The target is the mitochondrial DExH-box RNA helicase DExH16 (SUV3) of Arabidopsis thaliana, represented by this sequence: LVEDILKVTGDDVEVHTYERLSPLVPLKVPVSSVSSIKTGDCLVTFSRKDIYAYKKTIERAGKHLCSVVYGSLPPETRTAQATRFNDETNDFDVLVASDAIGMGLNLNISRIIFSTLQKYDGSETRDLTVSEIKQIAGRAGRFQSKFPIGEVTCLHKEDLPLLHSSLKSPSPILERAGLFPTFDLLS

The starting binder is a 122-residue nanobody: DVQLVESGGGLVQPGGSLRLSCAASGFTFVKYDVGWFRQAPGKEREFIGAISFHGRDTWYAVSEKGRFTISRDNSKNTLYLQMNSLRPEDTAVYYCAAGQYSDWLDFESDYWGQGTLVTVSS

Structure prediction before any mutation:
Amino acid sequence: LVEDILKVTGDDVEVHTYERLSPLVPLKVPVSSVSSIKTGDCLVTFSRKDIYAYKKTIERAGKHLCSVVYGSLPPETRTAQATRFNDETNDFDVLVASDAIGMGLNLNISRIIFSTLQKYDGSETRDLTVSEIKQIAGRAGRFQSKFPIGEVTCLHKEDLPLLHSSLKSPSPILERAGLFPTFDLLS
Amino acid sequence: DVQLVESGGGLVQPGGSLRLSCAASGFTFVKYDVGWFRQAPGKEREFIGAISFHGRDTWYAVSEKGRFTISRDNSKNTLYLQMNSLRPEDTAVYYCAAGQYSDWLDFESDYWGQGTLVTVSS
């Protein structure tokens, strides 16, 4: 979760103690249909069952193949999945992943799509925090990468107000993007 | 109406190889994930591995350690299992199954074949 370091105008994210290196564009339109999935998309969900259900749904539409990343994958498998997603020579050009999409992996994500803004945290189903939303959304678009401008949206239009308001909110006092991949990998 | 028919079983010496085939009919093969299981005498049925409907993802039980290779040919509605470096403990009835891969290690079978016997013995 790093706001754009080049934030000089037009970015909805407030700058307090740090800035991301590339722009993040919150989209106003949800991804309501499989036909709207594009190369470089990362669909974020929070259970392994949903990861594989979304993977199958996208692949059966016949236009994309999906790599998967989640915390309980063996490290070598997680690395192989990331490498396959980044490889422009094959058709595994969409990622379906949990909030584990960051630590130690180079992922060339163009657009983050939240399937939901809620997660089960081991004891209850709760809304994602502002920090969690920013950390996940910040994985789209990387300075000096294939996708320097990142996009973010939701599957469901009902989630867009919370997404947009969260991206405008100040970040919590804890500002380490590295914490994202090292916690909440309980699936 | 639905059929999965395994073939290629038989007697083979330790260290040998076999290629099993599973011919599918009576359903739309390309819509299913498919996999191999085996059952040794007196033991529970054991997952060997599976391959996705498009043929590009494979999953193997850890115990197979690279000796077995699963493949499919959607133009022939056929699933294959290449078995190398066979050992006496590989002796079992081998079954193909069609279903859905719903989690990393969870293959939910909708249809089963009748099985083909593989005997590894001198």

Residues are numbered sequentially along each chain, without an antibody numbering scheme. Every structure and effect described here is predicted, and none rests on a measurement.

The site is largely helical and rich in positive charge, supplied by target Arg48, Lys55, Lys56, Arg60 and Arg84. Among these lie the target's acidic Glu59 and Asp91 and the less polar surfaces of Tyr52, Leu65 and Phe92. The starting nanobody, our initial lead, meets the site with all three binding loops: CDR1 through Lys31 and Asp33, CDR2 through Phe53, His54, Arg56 and Asp57, and CDR3 through Tyr101 and Asp103.

Round 1 combines p.Ser52Gly and p.Asp57Leu in CDR2. Binder Ser52 has no lasting contact, whereas Asp57 forms salt bridges with target Lys55 and Arg84 and rests against Phe92, close to the like-charged Glu59. Given these mutations, the model expects greatly diminished binding, and it cannot place the binder reliably. Leucine cannot pair with positive charges, which is a likely cause, although glycine may also loosen the loop.

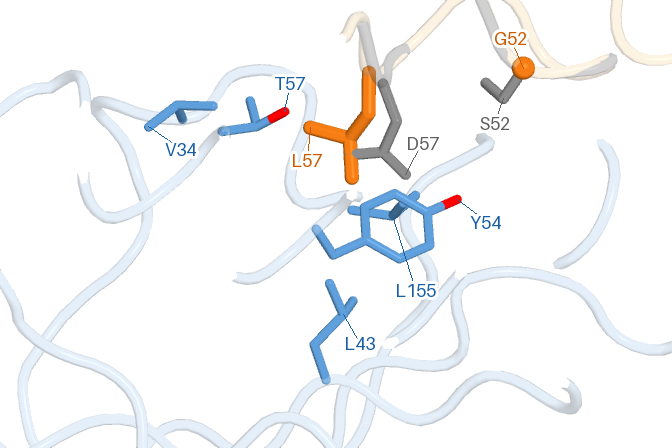
Mutations p.Ser52Gly and p.Asp57Leu are overlaid on the previous binder, with old side chains gray, new ones orange, and target Val34, Leu43, Tyr54, Thr57 and Leu155 blue. Here and below, any dashes link polar atoms that lie close in one sampled model; the text counts only contacts that most of the models share.

Round 2 pairs p.Ser52Val with p.Ser102His. Binder Ser52 has no regular partner, and Ser102 in CDR3 only grazes target Lys49 and Tyr52. The pair is worth a look, because it severely impairs predicted binding. No dependable arrangement emerges, and the old contacts do not explain why. Perhaps one of the larger side chains disturbs the shape of its loop.

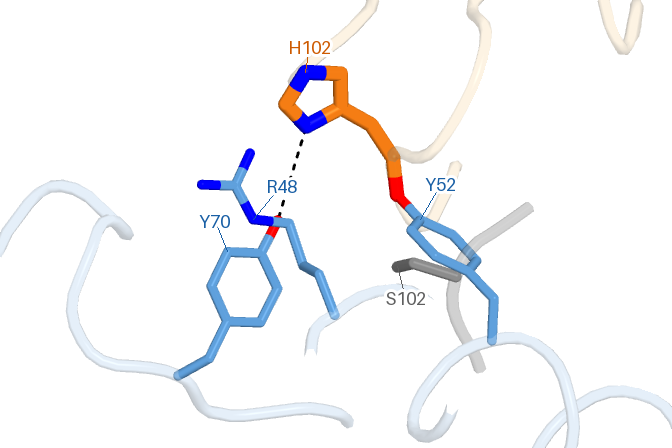
Mutation p.Ser102His is shown with target Arg48, Tyr52 and Tyr70.

Round 3 introduces p.Phe53Arg and p.His54Arg. Binder Phe53 lies against target Glu59 and Arg60, while His54 hydrogen-bonds to Glu59 and touches Leu65. In this variant, the binder's modelled hold is much weaker, and its position is uncertain. Replacing compact rings with flexible, positive side chains probably costs packing and adds repulsion at an already basic site.

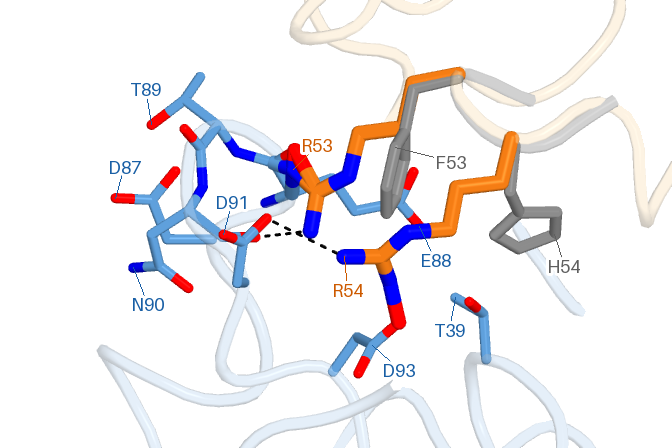
Mutations p.Phe53Arg and p.His54Arg appear with target residues including Asp87, Glu88, Asp91 and Asp93.

Round 4 tests p.Val30Asp in CDR1 with p.Ser52Tyr in CDR2. Neither original residue touches the target consistently. By prediction, the pair makes the nanobody a tighter binder, and this variant becomes the current lead. Binder Tyr52 now packs against target Tyr52 and Lys55, and binder Trp104 gains a backbone hydrogen bond to target Tyr70, while Asp30 finds no steady partner. An aromatic ring filling unused space is a plausible explanation, but the effects of the two mutations are not separated.

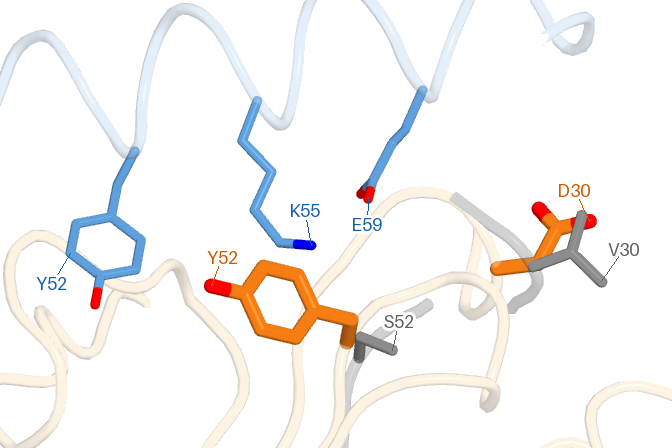
Mutations p.Val30Asp and p.Ser52Tyr are shown with target Tyr52, Lys55 and Glu59.

Round 5 makes p.Arg56Trp and p.Asp103Trp. Binder Arg56 forms a salt bridge with target Asp91 and lies along Leu65 and Phe92. Binder Asp103 pairs with target Arg48 and hydrogen-bonds to Tyr70. The computed effect is strongly unfavorable for binding, leaving no trustworthy placement. Tryptophan is bulky and can replace neither salt bridge, so either mutation could be responsible.

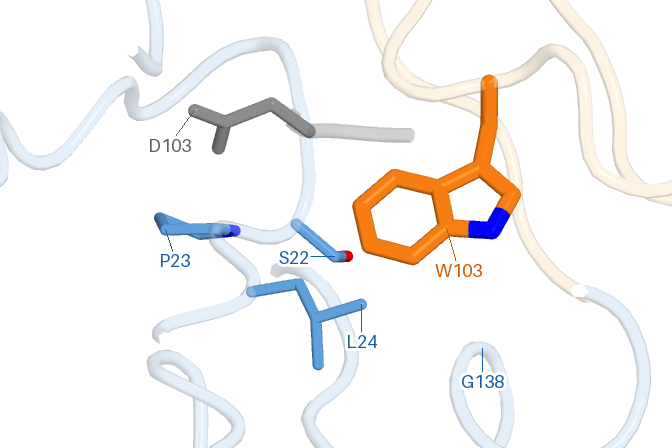
Mutation p.Asp103Trp appears with target Ser22, Pro23, Leu24 and Gly138.

Round 6 combines p.Asp30Val with p.Tyr52Lys. Binder Asp30 has no stable contact, and binder Tyr52 rests on target Tyr52 and Lys55. The variant is expected to bind far less tightly than the current lead, and its orientation is unresolved. Valine at position 30 is tolerated in the starting design, so suspicion falls on the lysine, which would bring positive charge toward target Lys55.

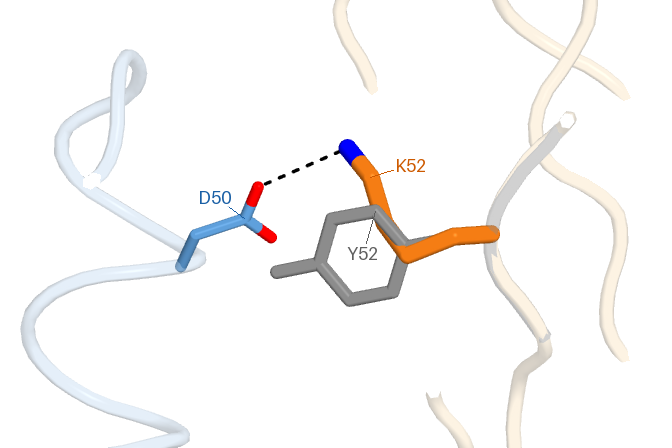
Mutation p.Tyr52Lys is shown with target Asp50.

Round 7 makes the single mutation p.Tyr32Glu in CDR1, where the tyrosine only brushes target Arg60. Given this change, the model expects essentially unaltered binding, so the current lead keeps Tyr32. The glutamate does form salt bridges with target Lys56 and Arg60, and binder Glu108 gains one with target Lys49. Charged groups must shed water to pair up, and that cost may cancel the benefit here.

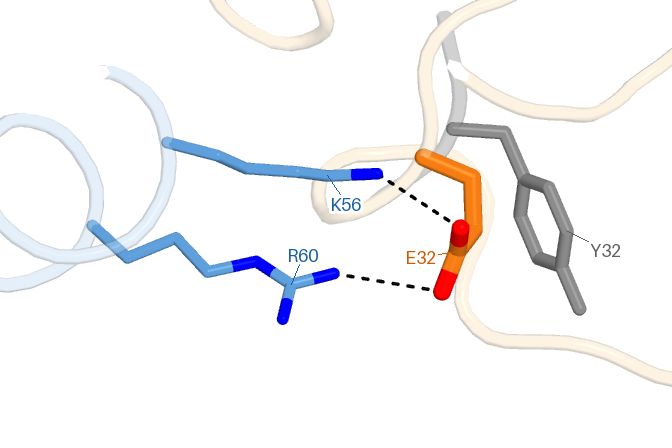
Mutation p.Tyr32Glu appears with target Lys56 and Arg60.

Round 8 tries p.His54Gln, replacing the ring that hydrogen-bonds to target Glu59 and nestles against it and Leu65. This mutation deserves attention, because on its own it sharply impairs predicted binding. The model finds no convincing complex. Glutamine can also donate a hydrogen bond, which suggests that histidine's flat shape and fixed geometry matter as well as its polarity.

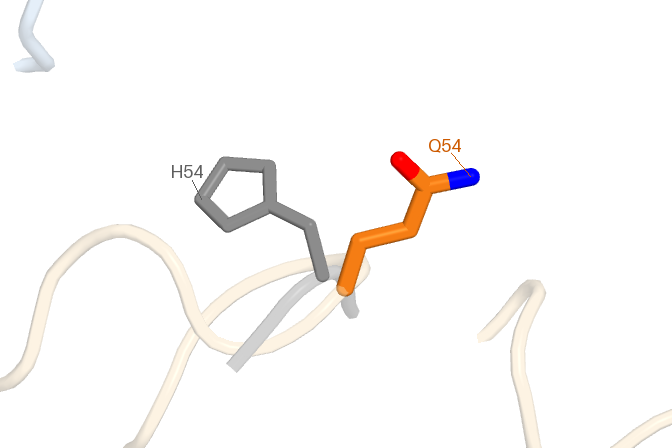
Mutation p.His54Gln is shown with no target residue near enough to draw.

Round 9 tests p.Asp57Asn at the binder residue that pairs with target Lys55 and Arg84. In this variant, the predicted hold on the target is far weaker, with no reliable binding geometry. Asparagine keeps nearly the same size while removing the charge, so the charge appears to be what matters, despite the nearby target Glu59. That reading also fits the leucine variant in round 1.

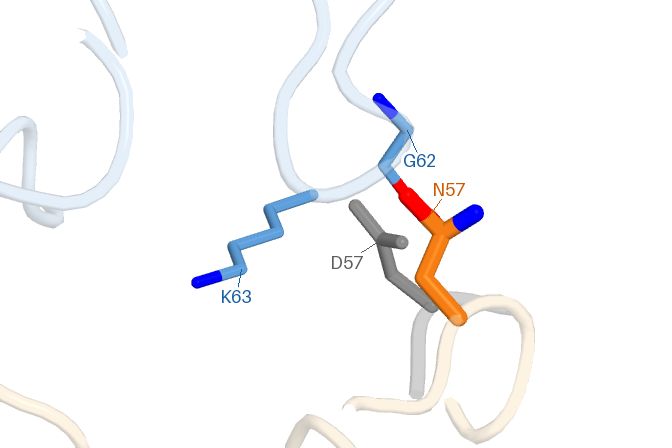
Mutation p.Asp57Asn appears with target Gly62 and Lys63.

Round 10 exchanges aromatics through p.Phe53Trp and p.Trp104Tyr. Binder Phe53 sits against target Glu59 and Arg60. Binder Trp104 contacts target Leu73 and Pro74 and has a backbone hydrogen bond to Tyr70. Together the mutations make a tighter predicted binder, and both enter the current lead.

Trp53 keeps the Glu59 and Arg60 contacts. Tyr104 packs against target Val68, Leu73 and Gln81, hydrogen-bonds to Arg84 and makes a backbone hydrogen bond with target Tyr52. Nearby, binder Gln100 gains a backbone hydrogen bond to target Lys56, while binder Asp103 and Leu105 settle against target Tyr52 and Arg48, respectively. Binder Asp33 loses its salt bridge to target Lys56, and Asp103 its hydrogen bond to target Tyr70. A better-seated CDR3 may outweigh these losses, though the larger ring at position 53 could also contribute.

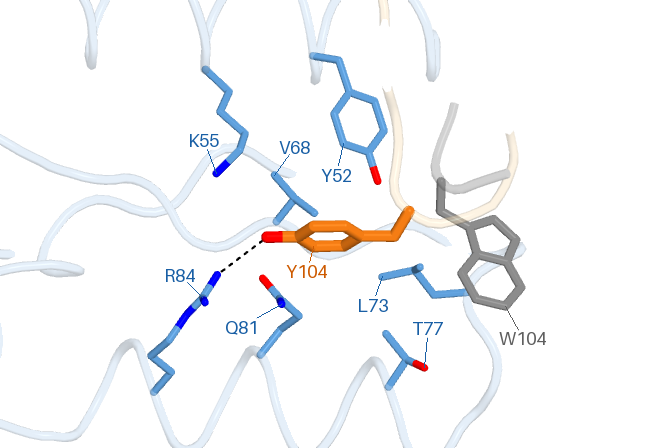
Mutation p.Trp104Tyr is shown with target residues including Tyr52, Val68, Leu73, Gln81 and Arg84.

Round 11 lengthens an acidic side chain with p.Asp30Glu. In the current lead, Asp30 makes only glancing contact with target Arg60. The predicted effect is about neutral for binding, and Asp30 stays. Glu30 has no persistent partner, although binder Tyr101 now leans on target Lys56. Position 30 probably lies too near the edge for the extra reach to matter.

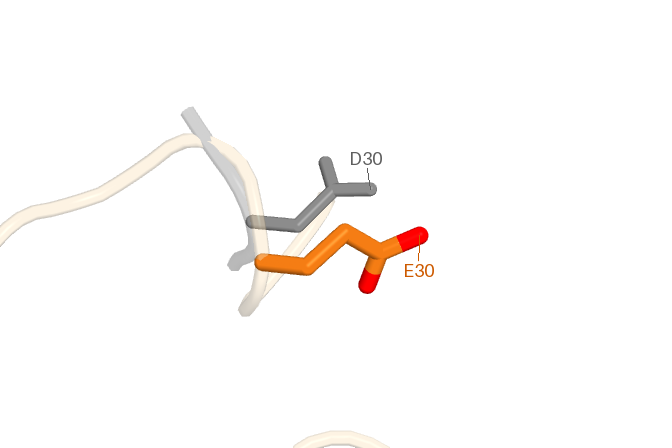
Mutation p.Asp30Glu appears with no target residue within drawing distance.

Round 12 reverses a CDR1 charge with p.Lys31Glu. Binder Lys31 makes a backbone hydrogen bond with target Arg60. The variant should, according to the model, bind more tightly, and it becomes the current lead. Glu31 keeps the same hydrogen bond, so direct contacts do not explain the gain. A reasonable inference is that the swap relieves longer-range repulsion between the lysine and this basic surface.

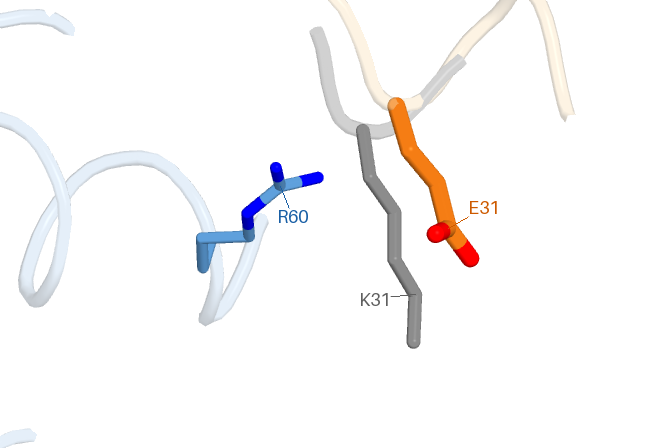
Mutation p.Lys31Glu is shown with target Arg60.

Round 13 combines p.His54Met and p.Arg56Asn. Both original residues touch target Leu65, with His54 hydrogen-bonded to target Glu59 and Arg56 paired with Asp91. Given these mutations, the model expects much diminished binding and cannot settle on a placement. Methionine lacks histidine's hydrogen-bond donor, and asparagine lacks arginine's charge and reach, so both losses may count.

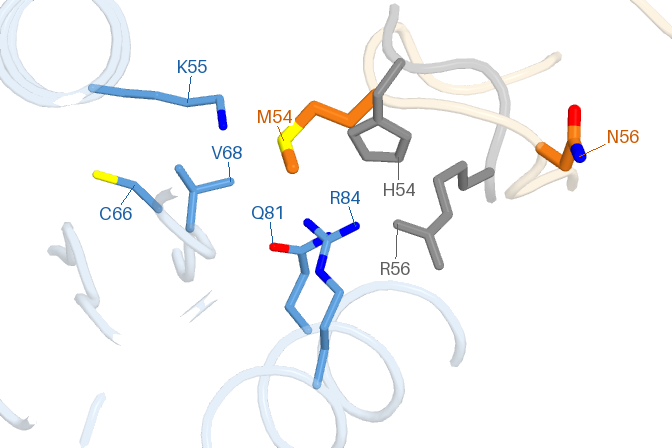
Mutations p.His54Met and p.Arg56Asn appear with target Lys55, Cys66, Val68, Gln81 and Arg84.

Round 14 places p.Tyr101Asp and p.Tyr104Lys in CDR3. Binder Tyr101 skims target Lys56, while Tyr104 fits against target Tyr52, Val68 and Gln81 and hydrogen-bonds to Arg84. The pair is instructive, because it greatly impairs predicted binding. The nanobody shifts, leaving Lys104 against only target Tyr52 and Asp101 still scarcely reaching Lys56. Binder Asp103 loses its salt bridge to target Arg48, although Asp33 regains one with target Lys56. Trading a well-packed ring for a positive charge near Arg84 is a likely cause, but an effect of Asp101 cannot be excluded.

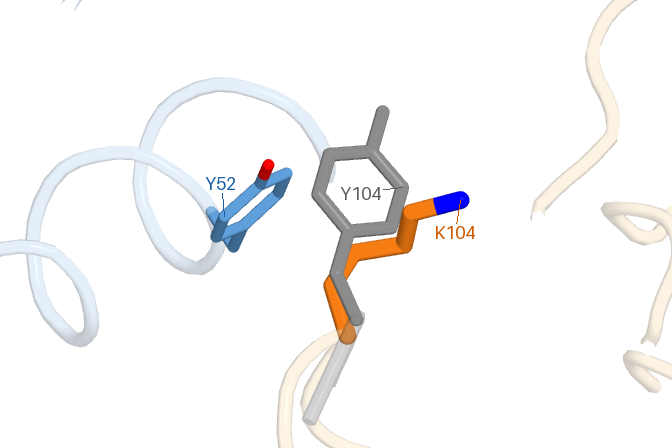
Mutation p.Tyr104Lys is shown with target Tyr52.

The best design in the series is the lead from round 12: DVQLVESGGGLVQPGGSLRLSCAASGFTFDEYDVGWFRQAPGKEREFIGAIYWHGRDTWYAVSEKGRFTISRDNSKNTLYLQMNSLRPEDTAVYYCAAGQYSDYLDFESDYWGQGTLVTVSS

It carries p.Val30Asp, p.Lys31Glu, p.Ser52Tyr, p.Phe53Trp and p.Trp104Tyr. Its predicted binding is far better than that of the starting design, and its interface is modelled with confidence.

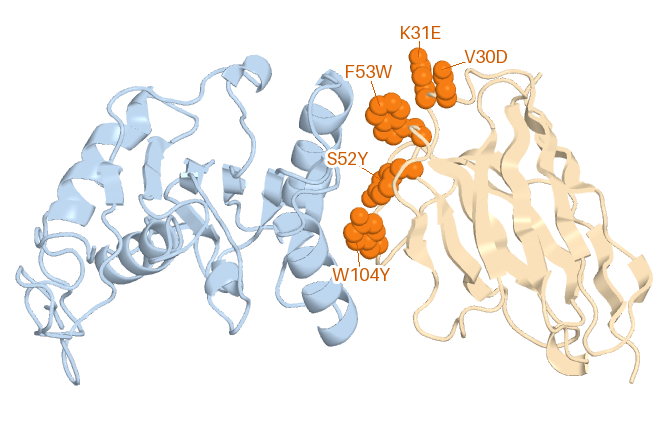
The whole final complex shows the target in pale blue and the binder in pale orange, with side chains that differ from the start as orange spheres.

Against this target, the predictions favor a binder whose CDR2 and CDR3 combine matched charges with aromatic packing. The clearest preferences are histidine at binder position 54, against target Glu59 and Leu65, and negatively charged aspartate at 57, facing target Lys55 and Arg84. Paired mutations give less direct support for keeping binder Arg56 opposite target Asp91 and binder Asp103 opposite target Arg48. With the same caution, they favor aromatic rings on the binder: Tyr52 against target Lys55, Trp53 over Glu59 and Arg60, and Tyr104 beside Val68, Gln81 and Arg84.

In CDR1, the predictions prefer glutamate to lysine at position 31, while glutamate at 30 or 32 brings no clear further gain. They argue against even the mild-looking amide replacements at 54 and 57. They also disfavor every variant that adds positive charge at binder positions 52, 53, 54 or 104, as might be expected at so basic a site.